User: A histidine sits among lysines and hydrophobic side chains on the helical face of this HPt domain-containing protein. What does a nanobody need to bind there?

Target: MALNYNLSKVYALSDNDSEFVNEILTLFVTEVPEDLAQIKEGIKKKDHKHAYAYAHKIKPTLDLLGLNVAFEEILQLEAWTKTEGKKKDIEDTFKSIKNQINDAVKEIKKDFDL

Starting nanobody: QVQLVESGGGLVQPGGSLRLSCAASGFTSLLYQLTWVRQAPGKGPEWIATINILDYKYYDDSTKGRFTISRDNAKNTLYLQMTSLKPEDTALYYCAKIHFFDLPGDISAIDYRGPGTQVTVSS

This is the structural model for those sequences.
């Protein structure tokens, strides 16, 4: 049983197609870290729309892979972008999201030899 | 092969409503999002809305609240419900496919689109 992710939704969506599962996991470990960098850039430059776009983009993926805490924190980040908050107020939340995604990426890579 | 075929366009009076359909087939992967885009004569393409395989919905601000994207998985059909139509909504409307991991509003990410259906809002 994985500590940092849950594939129940992926298997249900794909009707247990292992090639689909491998494809989405491969893209998760390669694409989502790049999206995190875009969110970080948006926060650094106080570009709330840019940060929102990428937070909004990855949100369904966090749901799909069962990263439930990161999902709840991405909602907080989206709210921060809508209130045009200050960088200082969101940095800890972003770091928590990043750490959870990185932990999931590491575990997925180990579990699926990626 | 991927096929996207739109229907439901036509002539409608200001304030009216239309429901556009897009019949989708030939996808070899579930890793996609479906998008509505419009293009008026002499203007660039304008993103309207995107829906992904988990039914997450993304809208451009310009039509938010008047246009609703949805899909029916059993029929492999994408919809755009348009209400409170205005003359400036006159355009060719087409559906398109982007990858699940592409940014929803990024028109440059479209890898396949349909031929479109004309919507004309006029008295």
């Amino acid at each position: 049983m994985a500590l940092n992710y849950n594939l129940s939704k992926v298997y249900a969506l794909s009707d247990n197609d292992s090639e689909f599962v491998n494809e989405i996991l491969t893209l998760f470990v390669t694409e989502v870290p790049e999206d995190l960098a875009q969110i970080k850039e948006g926060i650094k430059k106080k570009d709330h729309k840019h940060a929102y776009a990428y937070a909004h983009k990855i949100k369904p993926t966090l749901d799909l892979l069962g990263l439930n805490v990161a999902f709840e924190e991405i909602l907080q980040l989206e709210a921060w972008t809508k209130t045009e908050g200050k960088k200082k107020d969101i940095e800890d939340t972003f770091k928590s999201i990043k750490n959870q995604i990185n932990d999931a990426v590491k575990e997925i890579k180990k579990d699926f030899d990626l | 092969q991927v096929q996207l075929v739109e229907s439901g366009g036509g002539l409608v009076q200001p304030g009216g409503s239309l429901r556009l359909s897009c019949a989708a087939s030939g996808f070899t992967s579930l890793l996609y999002q479906l998008t509505w885009v419009r293009q008026a004569p002499g203007k660039g393409p304008e993103w309207i809305a995107t829906i992904n395989i988990l039914d997450y919905k993304y809208y451009d601000d310009s039509t938010k609240g008047r246009f609703t994207i949805s899909r029916d998985n059993a029929k492999n059909t994408l919809y755009l419900q348009m209400t409170s139509l205005k003359p400036e909504d006159t355009a060719l409307y087409y559906c398109a496919k982007i990858h699940f991991f592409d940014l929803p509003g990024d028109i440059s990410a479209i890898d396949y689109r349909g031929p479109g259906t004309q919507v004309t809002v006029s008295s």

Expert: All structures and binding changes here come from computation, not experiment. Numbering runs sequentially along each chain, without an antibody scheme.

The binder's CDR1 rests against target Leu13 and Phe20, while CDR2 covers that histidine, His56, along with Pro60 and Asp63. In CDR3, binder Phe101 nestles among target Ile24, Leu27 and Phe28.

User: What about changing binder isoleucine 53 to methionine and lysine 57 to threonine?

Expert: In CDR2, Ile53 touches target Leu13, and the lysine has no stable partner. The pair is predicted to improve binding and becomes the baseline. Met53 keeps the Leu13 contact, while Thr57 adds a backbone hydrogen bond to target His56. That bond may help, but neither mutation is tested alone.

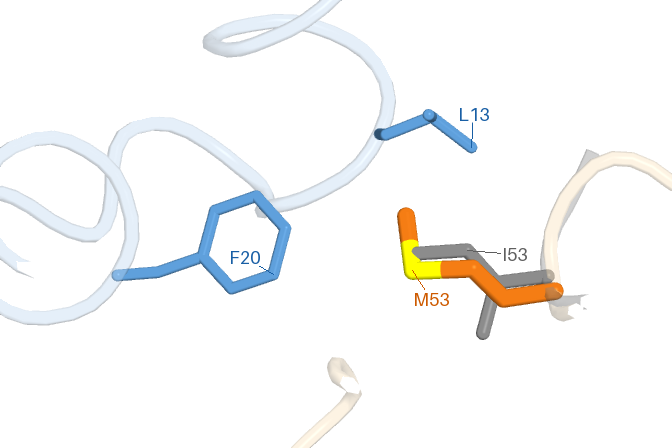
Isoleucine 53 to methionine, with the old side chain gray, the new one orange, and target Leu13 and Phe20 blue. Only one of the repeated predictions is pictured each time, with dashes for its possible hydrogen bonds; the text follows the consensus of the predictions, so the two can differ.

User: Serine 29 to lysine, with threonine 57 to histidine?

Expert: Ser29 in CDR1 grazes target Glu23, and Thr57 bonds to target His56. Predicted binding is reduced. Lys29 forms salt bridges with target Glu19 and Glu23, but binder positions 57 and 58 both lose hydrogen bonds to His56, which may outweigh the new charge pairing.

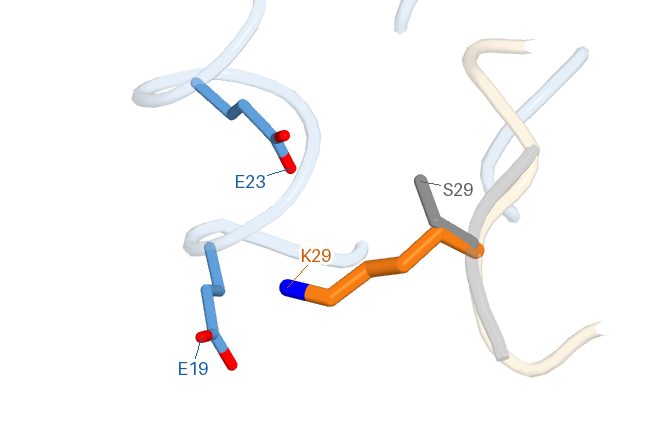
Serine 29 to lysine, beside target Glu19 and Glu23.

User: Proline 104 to aspartate?

Expert: This CDR3 proline leans on target Lys57. The mutation is predicted to impair binding. Asp104 hydrogen-bonds to target His56, while binder Thr57 stops doing so. Proline's rigid ring may help shape the loop.

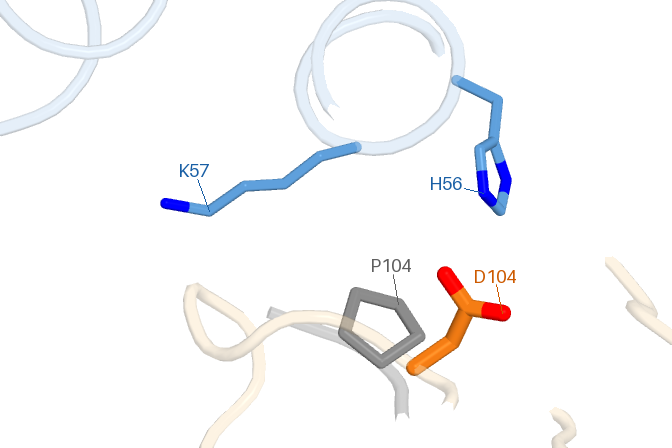
Proline 104 to aspartate, near target His56 and Lys57.

User: Methionine 53 to leucine, plus aspartate 102 to serine?

Expert: Met53 contacts target Leu13, and Asp102 in CDR3 brushes target Lys57. Predicted binding is reduced. The replacements keep those contacts, but binder Thr57 loses its hydrogen bond and Pro104 its packing, suggesting an indirect cost.

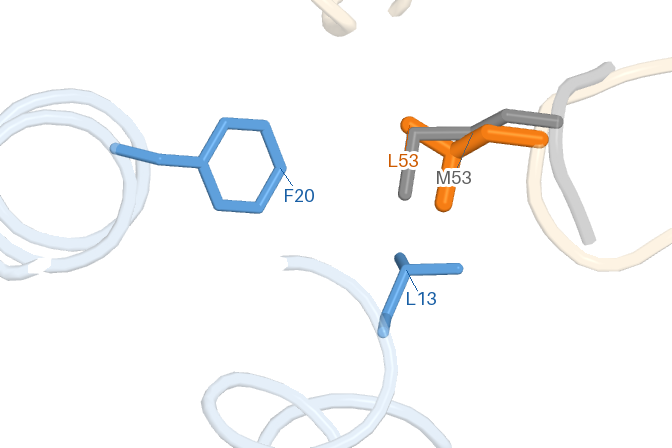
Methionine 53 to leucine, with target Leu13 and Phe20.

User: Aspartate 102 to threonine and leucine 103 to arginine?

Expert: Next to the loosely engaged Asp102, Leu103 lies against target Ala53, Tyr54 and Lys57. This design is predicted to impair binding severely. Both new residues only skim the target, and CDR2 loses contacts too. Arginine's charge probably suits a patch beside a lysine poorly.

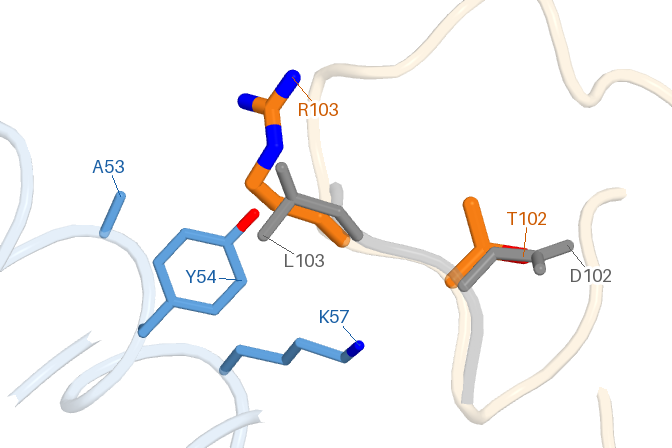
Leucine 103 to arginine and aspartate 102 to threonine, by target Ala53, Tyr54 and Lys57.

User: Methionine 53 to phenylalanine, with tyrosine 58 to phenylalanine?

Expert: Met53 meets target Leu13, while Tyr58 in CDR2 rests on target His56 and hydrogen-bonds to its backbone. Predicted binding is improved, and both mutations join the baseline. Phe53 contacts target Phe20 instead, and Phe58 lies against target His56 and Lys57. Nonpolar packing may more than repay the lost bond.

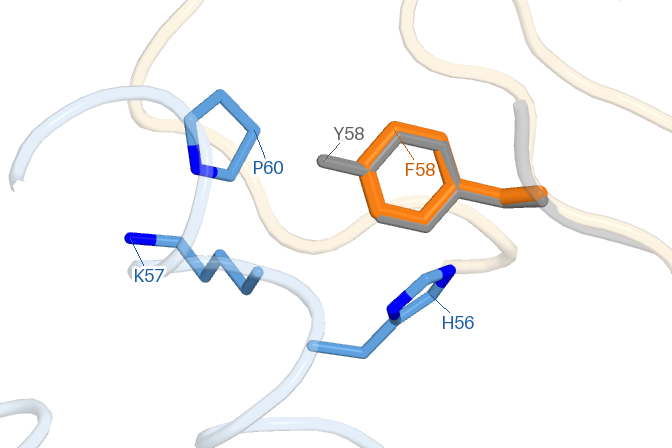
Tyrosine 58 to phenylalanine, with target His56, Lys57 and Pro60.

User: Threonine 57 to isoleucine and aspartate 102 to serine?

Expert: Thr57 has its backbone bond to target His56, and Asp102 just reaches target Lys57. Together they are predicted to impair binding when replaced this way. Ser102 sits much as before, but Ile57 loses the bond, perhaps because its bulk shifts the backbone.

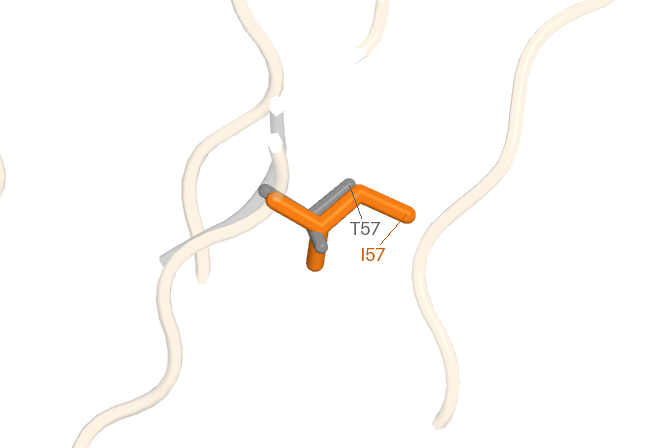
Threonine 57 to isoleucine, with no target residue near enough to draw.

User: Asparagine 52 to methionine, plus proline 104 to tryptophan?

Expert: Asn52 in CDR2 grazes target Pro60, and Pro104 rests on target Lys57. Predicted binding is greatly reduced. Met52 and binder Phe53 settle against Pro60, but Trp104 makes little contact, and CDR1 loses packing against target Phe20, Glu23 and Ile24. The larger residues may tilt the binder.

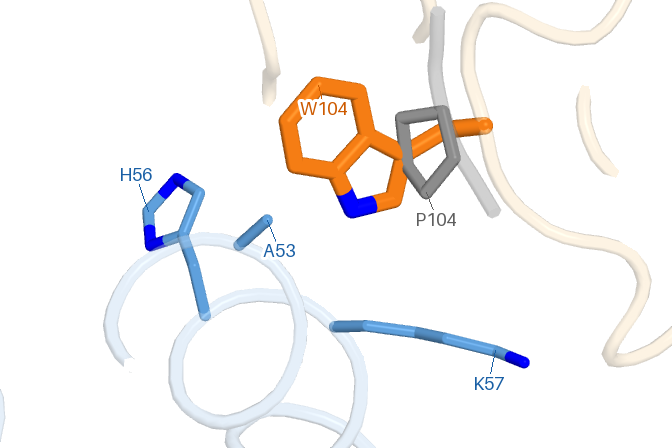
Proline 104 to tryptophan, near target Ala53, His56 and Lys57.

User: Asparagine 52 to tyrosine, alone?

Expert: Although the asparagine hardly reaches target Pro60, this mutation is predicted to impair binding sharply. Tyr52 presses on Pro60, binder Leu54 leaves it, and Thr57's hydrogen bond disappears. Framework Asp61 also loses its salt bridge to target Lys49. There seems to be little room for bulk here.

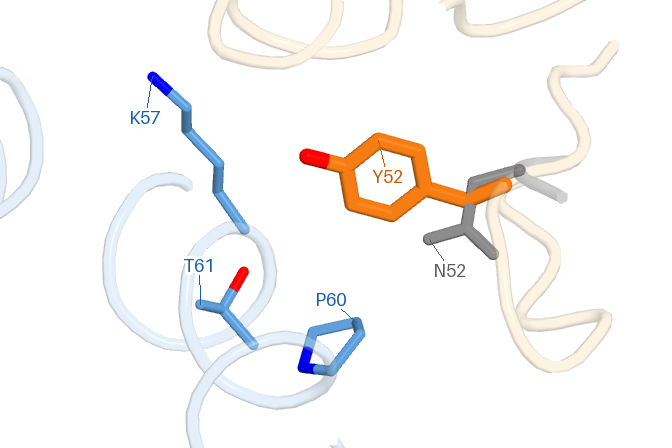
Asparagine 52 to tyrosine, with target Lys57, Pro60 and Thr61.

User: Phenylalanine 58 to asparagine and aspartate 102 to tyrosine?

Expert: Phe58 covers target His56 and Lys57, and Asp102 brushes the latter. Predicted binding is reduced. Asn58 hydrogen-bonds to His56 but misses Lys57, Tyr102 gains nothing, and binder Phe101 slips from target Phe28 and Thr61. The lost packing probably outweighs the bond.

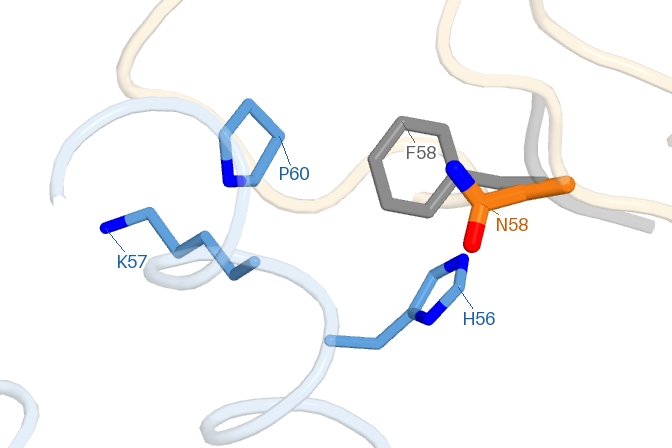
Phenylalanine 58 to asparagine, beside target His56, Lys57 and Pro60.

User: Leucine 103 to phenylalanine?

Expert: In this baseline, Leu103 contacts target Tyr54 and Lys57. The mutation is predicted to improve binding and is carried forward. Phe103 reaches target Ala53 as well, binder His99 gains a hydrogen bond to target Glu23, and binder Phe100 meets target Pro60. The broader ring likely seats CDR3 better.

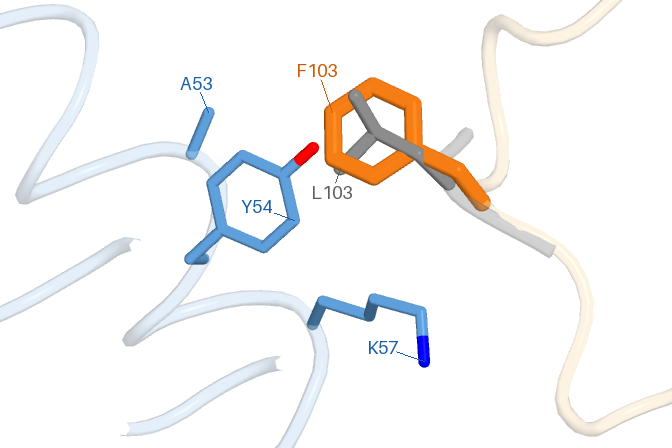
Leucine 103 to phenylalanine, with target Ala53, Tyr54 and Lys57.

User: Tyrosine 56 to asparagine, with phenylalanine 100 to isoleucine?

Expert: Tyr56 in CDR2 spans target Lys59, Pro60 and Phe71 and hydrogen-bonds to Asp63. Phe100 in CDR3 touches target Pro60 and Thr61. Predicted binding is much reduced. No reliable pose emerges, so contacts cannot explain it, though losing both rings is a plausible cause.

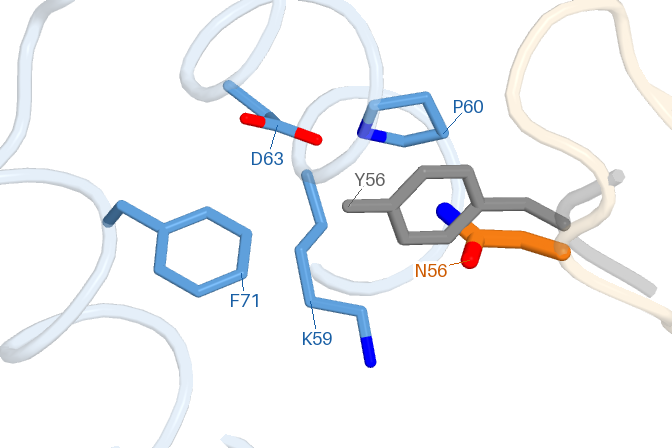
Tyrosine 56 to asparagine, overlaid on the baseline pose by target Lys59, Pro60, Asp63 and Phe71.

User: Asparagine 52 to aspartate and phenylalanine 58 to tyrosine?

Expert: Asn52 skims target Pro60, and Phe58 lies on target His56 and Lys57. The design is predicted to impair binding heavily. Asp52 remains marginal, Tyr58 and binder Pro104 both lose Lys57, and binder His99 loses its hydrogen bond. Either mutation could be responsible.

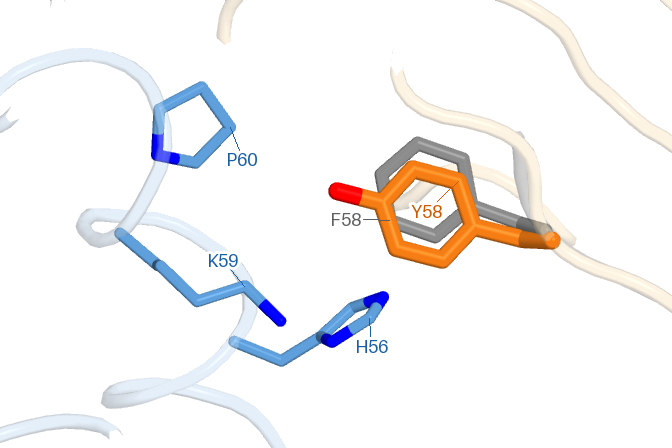
Phenylalanine 58 to tyrosine near target His56, Lys59 and Pro60, with the old binder overlaid on the new pose.

User: And phenylalanine 58 to tyrosine by itself?

Expert: The ring starts against the same histidine and lysine, and predicted binding is again greatly reduced. Tyr58 keeps only target His56, and binder His99 parts from target Glu23. The hydroxyl alone is costly in this baseline, perhaps because accommodating it moves the ring.

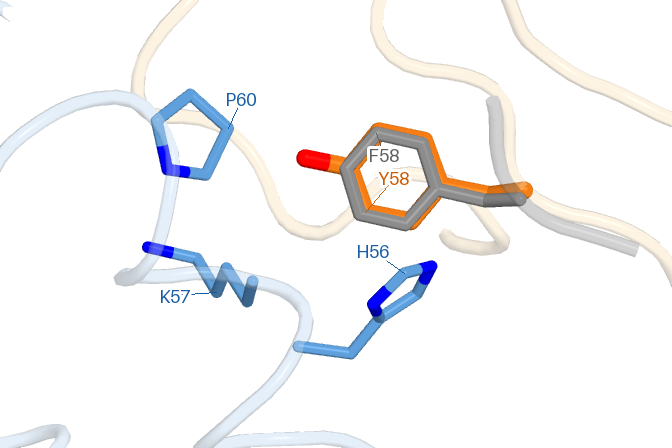
Phenylalanine 58 to tyrosine, with target His56, Lys57 and Pro60.

User: Phenylalanine 100 to glutamine and phenylalanine 103 to serine?

Expert: Phe100 covers target Pro60 and Thr61, and Phe103 covers target Ala53, Tyr54 and Lys57. Predicted binding is drastically reduced. The pose is too uncertain to read, but these polar replacements presumably remove needed hydrophobic surface.

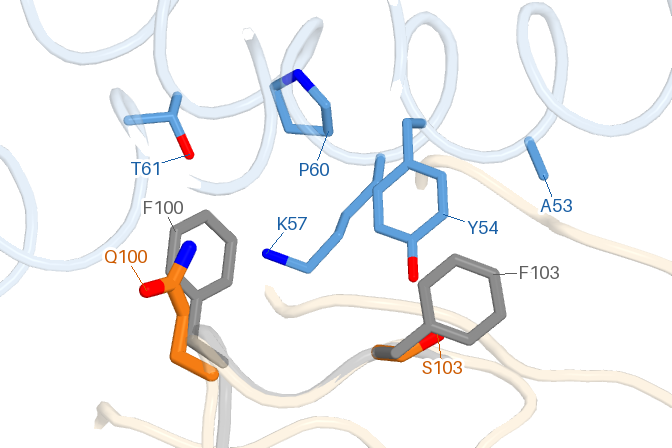
Phenylalanine 103 to serine and phenylalanine 100 to glutamine, overlaid on the baseline pose by target Ala53, Tyr54, Lys57, Pro60 and Thr61.

User: Phenylalanine 101 to tryptophan?

Expert: Phe101 sits among target Ile24, Leu27, Phe28, Glu31 and Thr61, with a backbone hydrogen bond to Lys57. Tryptophan is predicted to impair binding. It keeps all but Ile24, while binder His99 and Phe100 lose contacts, suggesting the larger ring disturbs the loop.

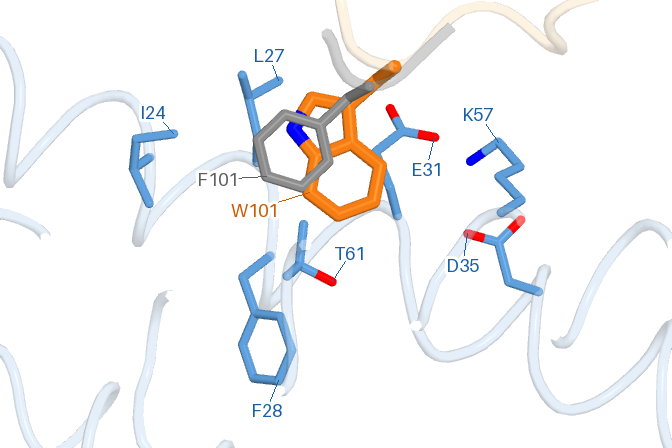
Phenylalanine 101 to tryptophan, amid target residues including Ile24, Leu27, Phe28 and Thr61.

User: Which design comes out best, and what does this target want?

Expert: The best carries isoleucine 53 to phenylalanine, lysine 57 to threonine, tyrosine 58 to phenylalanine and leucine 103 to phenylalanine. Its predicted binding is greatly improved over the start, with a confidently modelled interface.

Final nanobody: QVQLVESGGGLVQPGGSLRLSCAASGFTSLLYQLTWVRQAPGKGPEWIATINFLDYTFYDDSTKGRFTISRDNAKNTLYLQMTSLKPEDTALYYCAKIHFFDFPGDISAIDYRGPGTQVTVSS

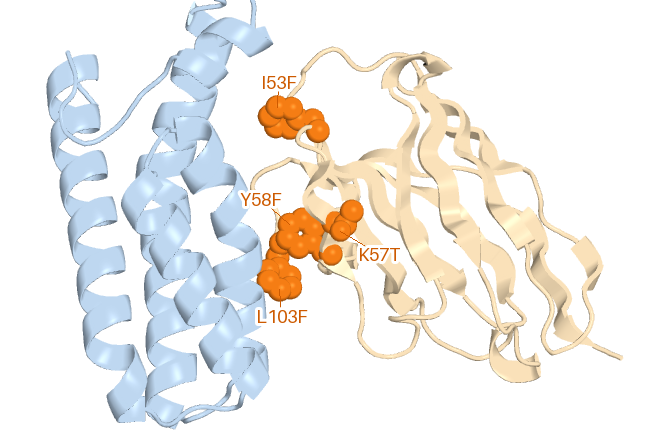
The final complex, with the target pale blue, the binder pale orange and the mutated side chains as orange spheres.

The predictions favor an aromatic binder face: phenylalanine at 101 in the hydrophobic pocket, phenylalanines at 58 and 103 against target Lys57, and Tyr56 and Phe100 around target Pro60, although those last two are never changed alone. They also favor keeping binder Asn52, Pro104, and Thr57 with its backbone bond to target His56. Binder Phe53 has no steady contact in the final model, so its contribution is uncertain.

They disfavor bulk at 52, a hydroxyl at 58, tryptophan at 101, and designs with polar or charged residues at 103. Designs that gain a salt bridge or hydrogen bond while giving up existing contacts are predicted to bind less well.